# Substitutions in a minibinder against an HPt domain-containing protein

The target is an HPt domain-containing protein from a Candidatus Rokubacteria bacterium.

Target sequence: MAEQDVDGECPIDLESAREYAGDDEALLCELFAVFLREARGHVTALRDAFRAGRAGDVMDLAHTLKGSLRLLGAPATALLAEQLEIGGRSSQLEGLGPVVEQFDREMARLFQWVETRLTTPAPGKTIAPETA

Starting binder: SKEELIRRFRRVARRIVKRDEELKDISEDDFEEAFEEVVDDWRRENPGDDDPDESDLAKMILRFVDAARKKKRR

All structures here are computed, and every verdict on binding comes from a predicted interface, not a measurement.

## Trial 1: R73E

In the binder's third helix, Arg73 forms a salt bridge with target Glu85 but lies near the like-charged Arg89. With glutamate here, the design ranks higher and becomes the baseline.

Glu73 escapes the repulsion from Arg89 only to face another from Glu85, so its contacts do not readily explain the gain. Elsewhere, binder Glu22 now packs against target Arg70.

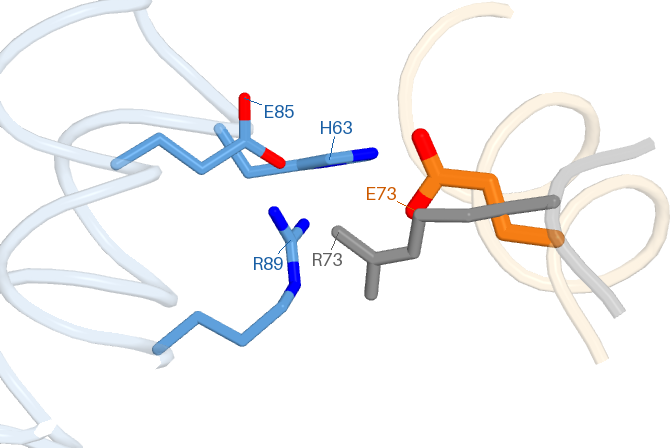
R73E, with the old side chain in gray, the new one in orange and target His63, Glu85 and Arg89 in blue. The close-ups each come from a single predicted structure, whose polar contacts are dashed; a bond that most other predictions lack is treated as absent in the text.

## Trial 2: D20E/D66Q

Binder Asp20, in a loop, pairs with target Arg70, while Asp66 in helix 3 hydrogen-bonds to target His63 and Thr64. Predicted affinity falls, and both aspartates stay.

Glu20 only grazes the arginine, and Gln66 rests on Thr64 without the hydrogen bonds. The short side chains may suit these partners better, though either substitution could account for the loss.

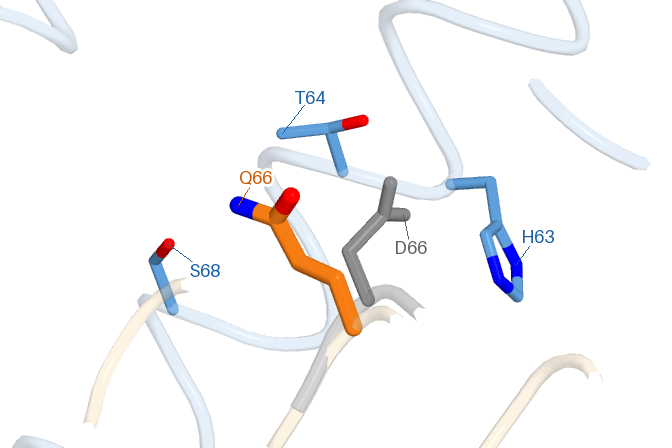
D66Q beside target His63, Thr64 and Ser68.

## Trial 3: E54L/K70R

Both binder positions lie in helix 3, Glu54 against target Glu30 and Lys70 against target His63. The pair ranks higher and is carried forward.

Leu54 removes an acid from beside Glu30 and extends the packing to Ala26 and Leu27. Binder Arg70 keeps His63, adds a hydrogen bond to Thor64's side of the site through Thr64 itself, and engages target Asp60 by both charge and backbone. Either substitution, or both, could be helping.

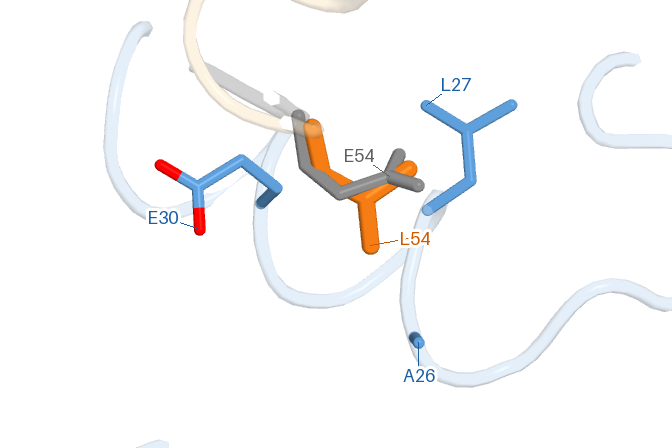
E54L with target Ala26, Leu27 and Glu30.

## Trial 4: D53T

Binder Asp53 sits in the loop before helix 3 and has no lasting contact with the target. The ranking is essentially unchanged, so the baseline stands.

Thr53 does not engage the target either, which probably explains why removing the charge matters so little.

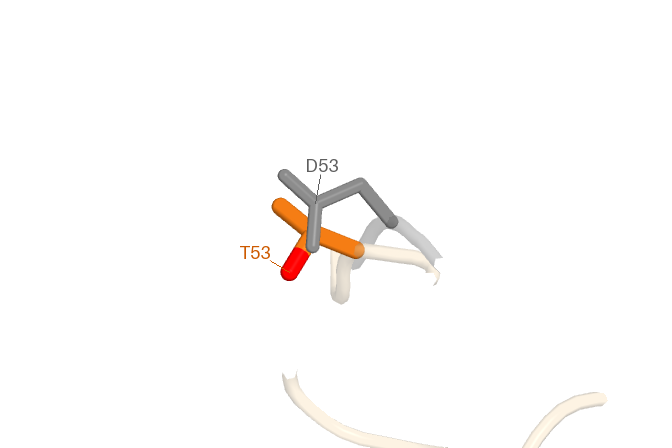
D53T, with no target residue near enough to draw.

## Trial 5: R15K/L57K

Arg15, in the binder's first helix, lies against target Tyr20 and Gly22 and hydrogen-bonds to the Tyr20 backbone. Leu57 in helix 3 meets target Leu27. Predicted affinity falls steeply, and the pair is discarded.

Lys15 merely brushes target Glu19 and Tyr20, perhaps because it lacks arginine's reach and broad guanidinium group. Lys57 still touches Leu27 but brings a charge to a nonpolar contact.

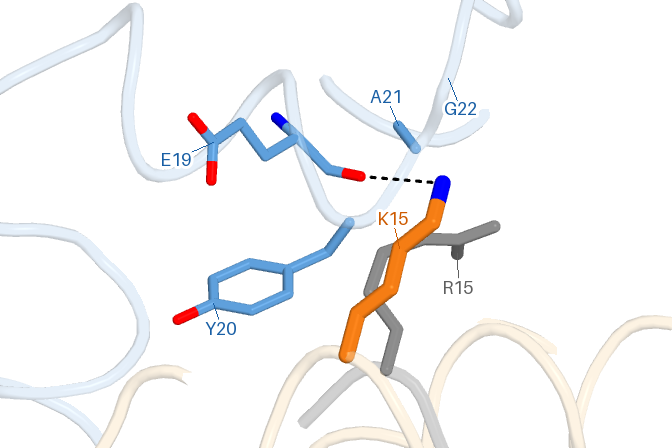
R15K near target Glu19, Tyr20, Ala21 and Gly22.

## Trial 6: L54V

Binder Leu54 spans target Ala26, Leu27 and Glu30. Valine ranks lower, so leucine remains.

Val54 keeps Leu27 and Glu30 but loses Ala26. It is probably too short to cover the patch, and its β-branched shape is less suited to a helix.

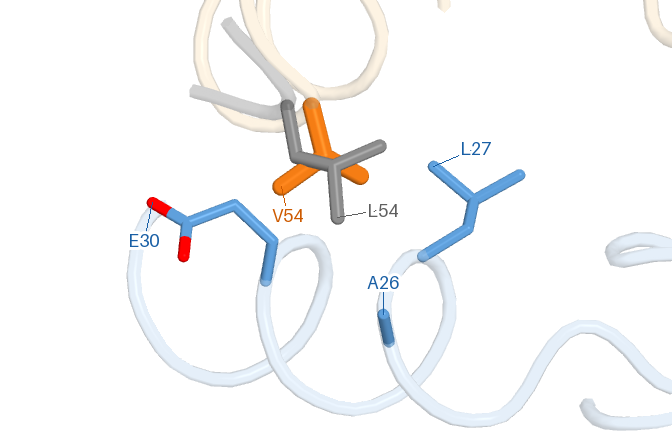
L54V against target Ala26, Leu27 and Glu30.

## Trial 7: R19E/E21I

Binder Arg19 in helix 1 packs against target Glu19 and Tyr20 and forms a salt bridge with the glutamate. Binder Glu21, in the following loop, hardly reaches target Arg70. This variant ranks far below the baseline and is dropped.

The binder's new Glu19 retains only Tyr20, and Ile21 remains peripheral. Placing an acid near the target's acid is a plausible cause, although this trial cannot separate it from E21I.

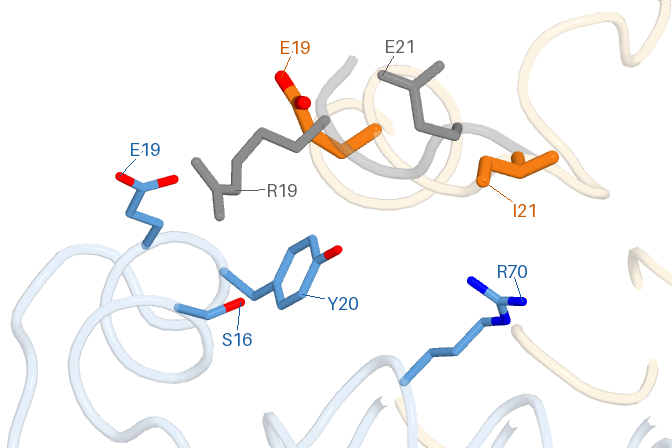
R19E/E21I with target Ser16, Glu19, Tyr20 and Arg70.

## Trial 8: R19W

Tryptophan now replaces binder Arg19, the partner of target Glu19 and Tyr20. Predicted affinity falls, and the baseline is kept.

Trp19 actually touches more of the target, adding Ser16, Arg70 and Leu71, with a hydrogen bond to Ser16. However, the salt bridge disappears and binder Arg15 leaves target Gly22. The bulky ring may disturb its neighbors, so wider contact need not mean a better fit.

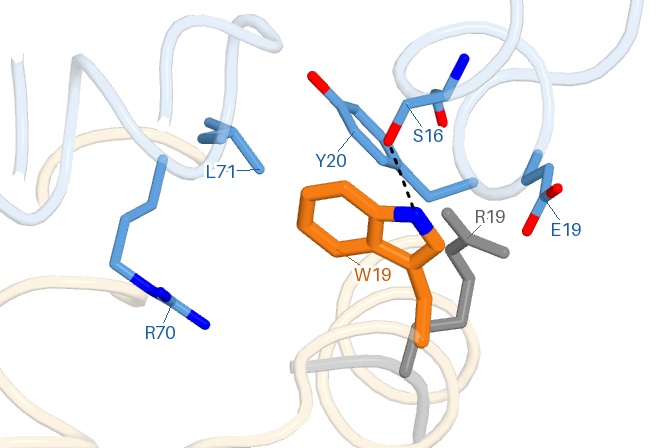
R19W among target Ser16, Glu19, Tyr20, Arg70 and Leu71.

## Trial 9: L57K

This substitution from trial 5 is tested alone, at the binder leucine that rests on target Leu27. It ranks lower and is not retained.

Lys57 keeps that contact, but binder Arg8 loses its salt bridge to target Asp24. A charged side chain is probably a poorer partner for Leu27. The steeper fall in trial 5 suggests that R15K added a cost there.

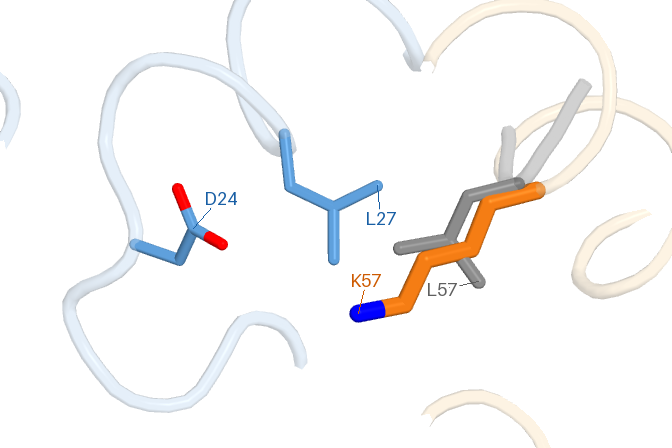
L57K near target Asp24 and Leu27.

## Trial 10: E22N/R70N

The binder's loop residue Glu22 pairs with target Lys66 and touches target Arg70, though it also lies near Glu82. Binder Arg70 engages target Asp60, His63 and Thr64. A large drop in predicted affinity leaves the baseline in place.

Asn22 hydrogen-bonds to target Arg70 and Asn70 to His63, but both original salt bridges are gone. Binder Asp20 and Asp66 also lose polar contacts. Short, neutral amides apparently cannot sustain this network.

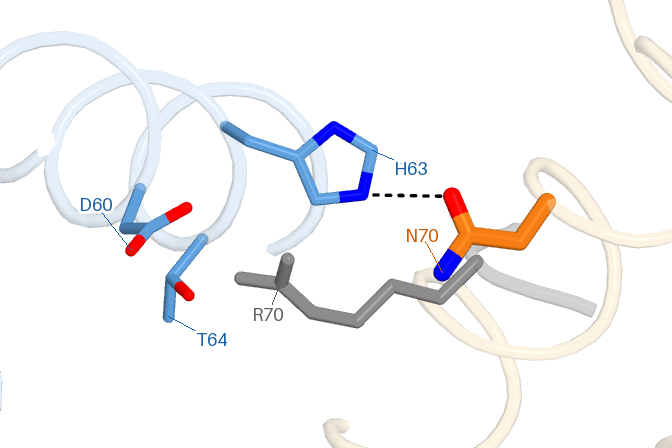
R70N with target Asp60, His63 and Thr64.

## Trial 11: L54F

Phenylalanine takes the place of binder Leu54 over target Ala26, Leu27 and Glu30. The design ranks much lower, and leucine stays.

Phe54 touches the same residues, so local contacts do not explain the loss. Binder Arg69 and Arg70 lose contacts farther along the helix, hinting that the ring shifts how it sits. Together with valine's result, this suggests a narrow size preference.

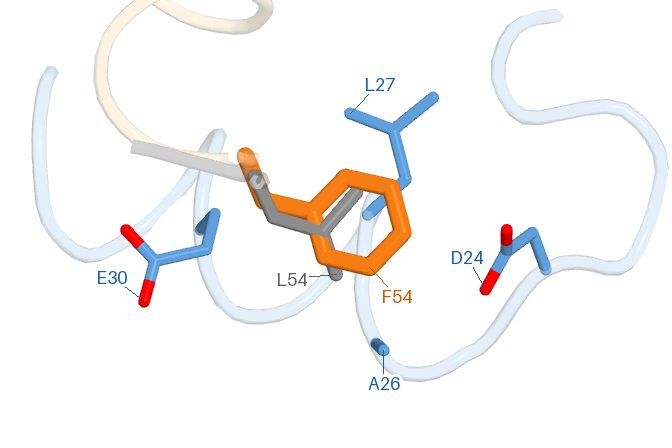
L54F beside target Asp24, Ala26, Leu27 and Glu30.

## Trial 12: R19Y

Tyrosine is tried in place of binder Arg19, with its contacts to target Glu19 and Tyr20. Predicted affinity falls, so it is set aside.

Tyr19 only skims those residues, while binder Leu62 trades target Leu71 for Phe35. As with tryptophan, a rigid aromatic ring seems awkward here.

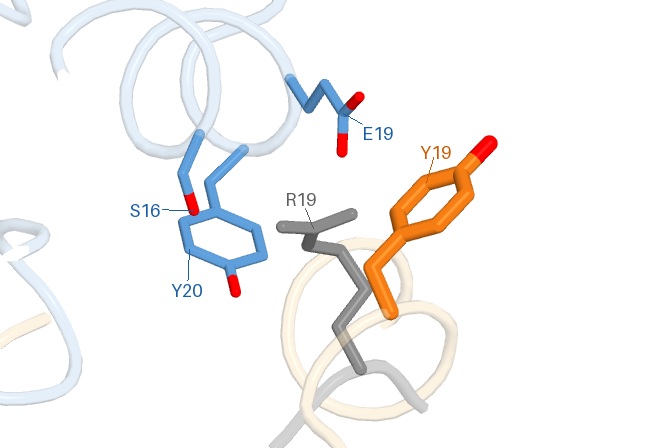
R19Y near target Ser16, Glu19 and Tyr20.

## Trial 13: A58L/L62N

In the middle of binder helix 3, Ala58 nestles against target Glu30, Leu31 and Val34, and Leu62 against Val34, Ser68 and Leu71. The variant ranks far lower and is discarded.

No reliable binding pose emerges, so the new contacts are unknown. Leucine may crowd the space that alanine fits, and asparagine may put a polar group on a largely hydrophobic surface.

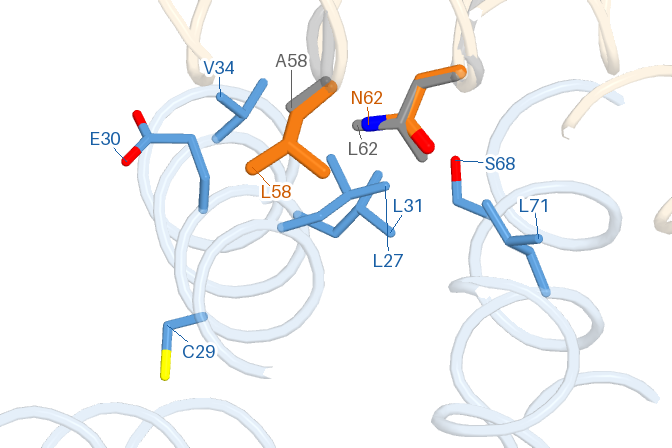
A58L/L62N laid onto the earlier design's pose, with target residues including Leu31, Val34 and Leu71.

## Trial 14: R19L/R69D

Binder Arg19 contacts target Glu19 and Tyr20. Arg69 in helix 3 packs against target His63 and Lys66, close to the lysine's positive charge. Predicted affinity rises, making this the new baseline.

Leu19 preserves the packing without a salt bridge or a bulky ring. Asp69 removes the like-charge pairing and forms a salt bridge with target Arg70, which plausibly suits this basic patch. Binder Asp20 and Ser55 gain hydrogen bonds to target Tyr20 and Arg37, respectively, while Glu22 loses its bridge to Lys66. Neither substitution is tested alone, so the gain belongs to the pair.

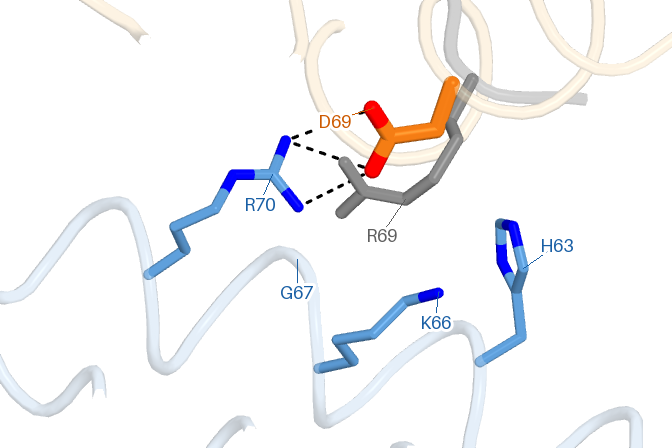
R69D with target His63, Lys66, Gly67 and Arg70.

## Trial 15: D20Q

Binder Asp20 now touches target Tyr20 and Arg70, with a hydrogen bond to the first and a salt bridge to the second. Glutamine ranks lower and is not adopted.

Gln20 keeps only the packing on Tyr20, and binder Glu22 takes up a bridge to the arginine. Since the variant containing Glu20 also lost this position's bridge, aspartate's length probably matters along with its charge.

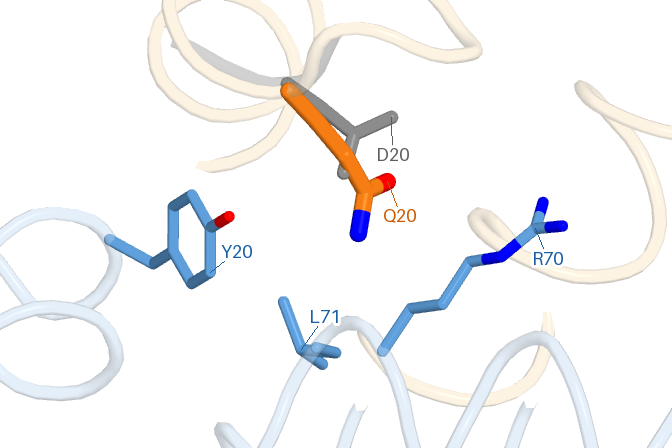
D20Q beside target Tyr20, Arg70 and Leu71.

## Trial 16: L57I/L62I

Binder Leu57 meets target Leu27, and Leu62 reaches target Leu31, Val34, Ser68 and Leu71. With isoleucine at both, predicted affinity falls and the baseline holds.

Ile57 scarcely touches Leu27. Ile62 loses Ser68 and Leu71, although binder Ile61 picks up the latter. Branching nearer the backbone seems to shorten the reach, even with hydrophobicity preserved.

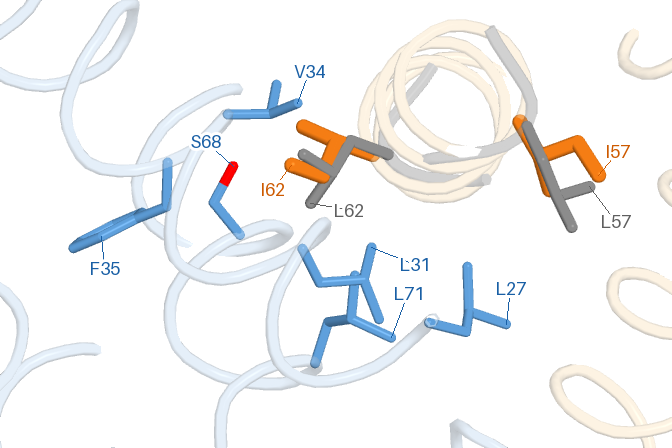
L57I/L62I with target residues including Leu27, Leu31, Val34 and Leu71.

## Trial 17: L62I/R70N

Binder Leu62 lies against target Leu31, Val34, Ser68 and Leu71, while binder Arg70 now just packs against His63. The combination ranks lower and is dropped.

Ile62 again gives up Ser68 and Leu71, and Asn70 makes only slight contact with His63. Lost reach at either position could be responsible.

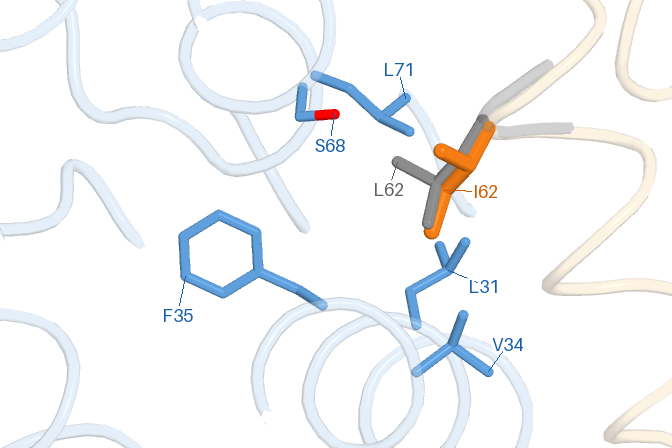
L62I near target Leu31, Val34, Phe35, Ser68 and Leu71.

## The final design

The best design is the baseline from trial 14, carrying R19L/E54L/R69D/K70R/R73E. It ranks far above the start, and its interface is predicted with confidence.

Final binder: SKEELIRRFRRVARRIVKLDEELKDISEDDFEEAFEEVVDDWRRENPGDDDPDLSDLAKMILRFVDAADRKKER

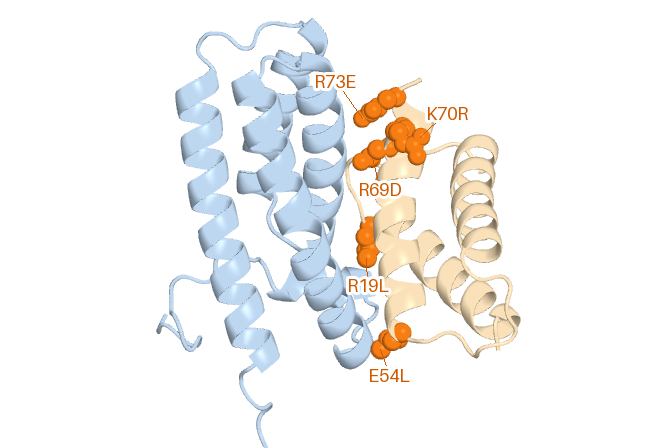
The final complex, with the target in pale blue, the binder in pale orange and substituted side chains as orange spheres.

## What the predictions favor

The predictions favor a closely fitted aliphatic face on binder helix 3. Leu54, Leu57, Ala58, Ile61, Leu62 and Val65 cover the target surface around Leu27, Leu31, Val34 and Leu71. Leucine is preferred at 54 and 57, and the best design keeps it at 62 beside a small residue at 58.

Around target Tyr20, the favored binder residues are Arg15, the nonpolar Ile16 and Leu19, and the short, acidic Asp20. Binder Asp20 and Asp69 both pair with target Arg70, while binder Asp66, Arg70 and Glu73 gather around target His63. At the edges, binder Arg8 pairs with target Asp24 and Ser55 hydrogen-bonds to target Arg37.

The predictions argue against aromatic rings at binder positions 19 and 54, valine at 54, lysine at 57 and glutamine at 20. On weaker evidence, from combined substitutions, they also disfavor an acid at 19, lysine at 15, bulk at 58, isoleucine or asparagine at 62, and asparagine at 70.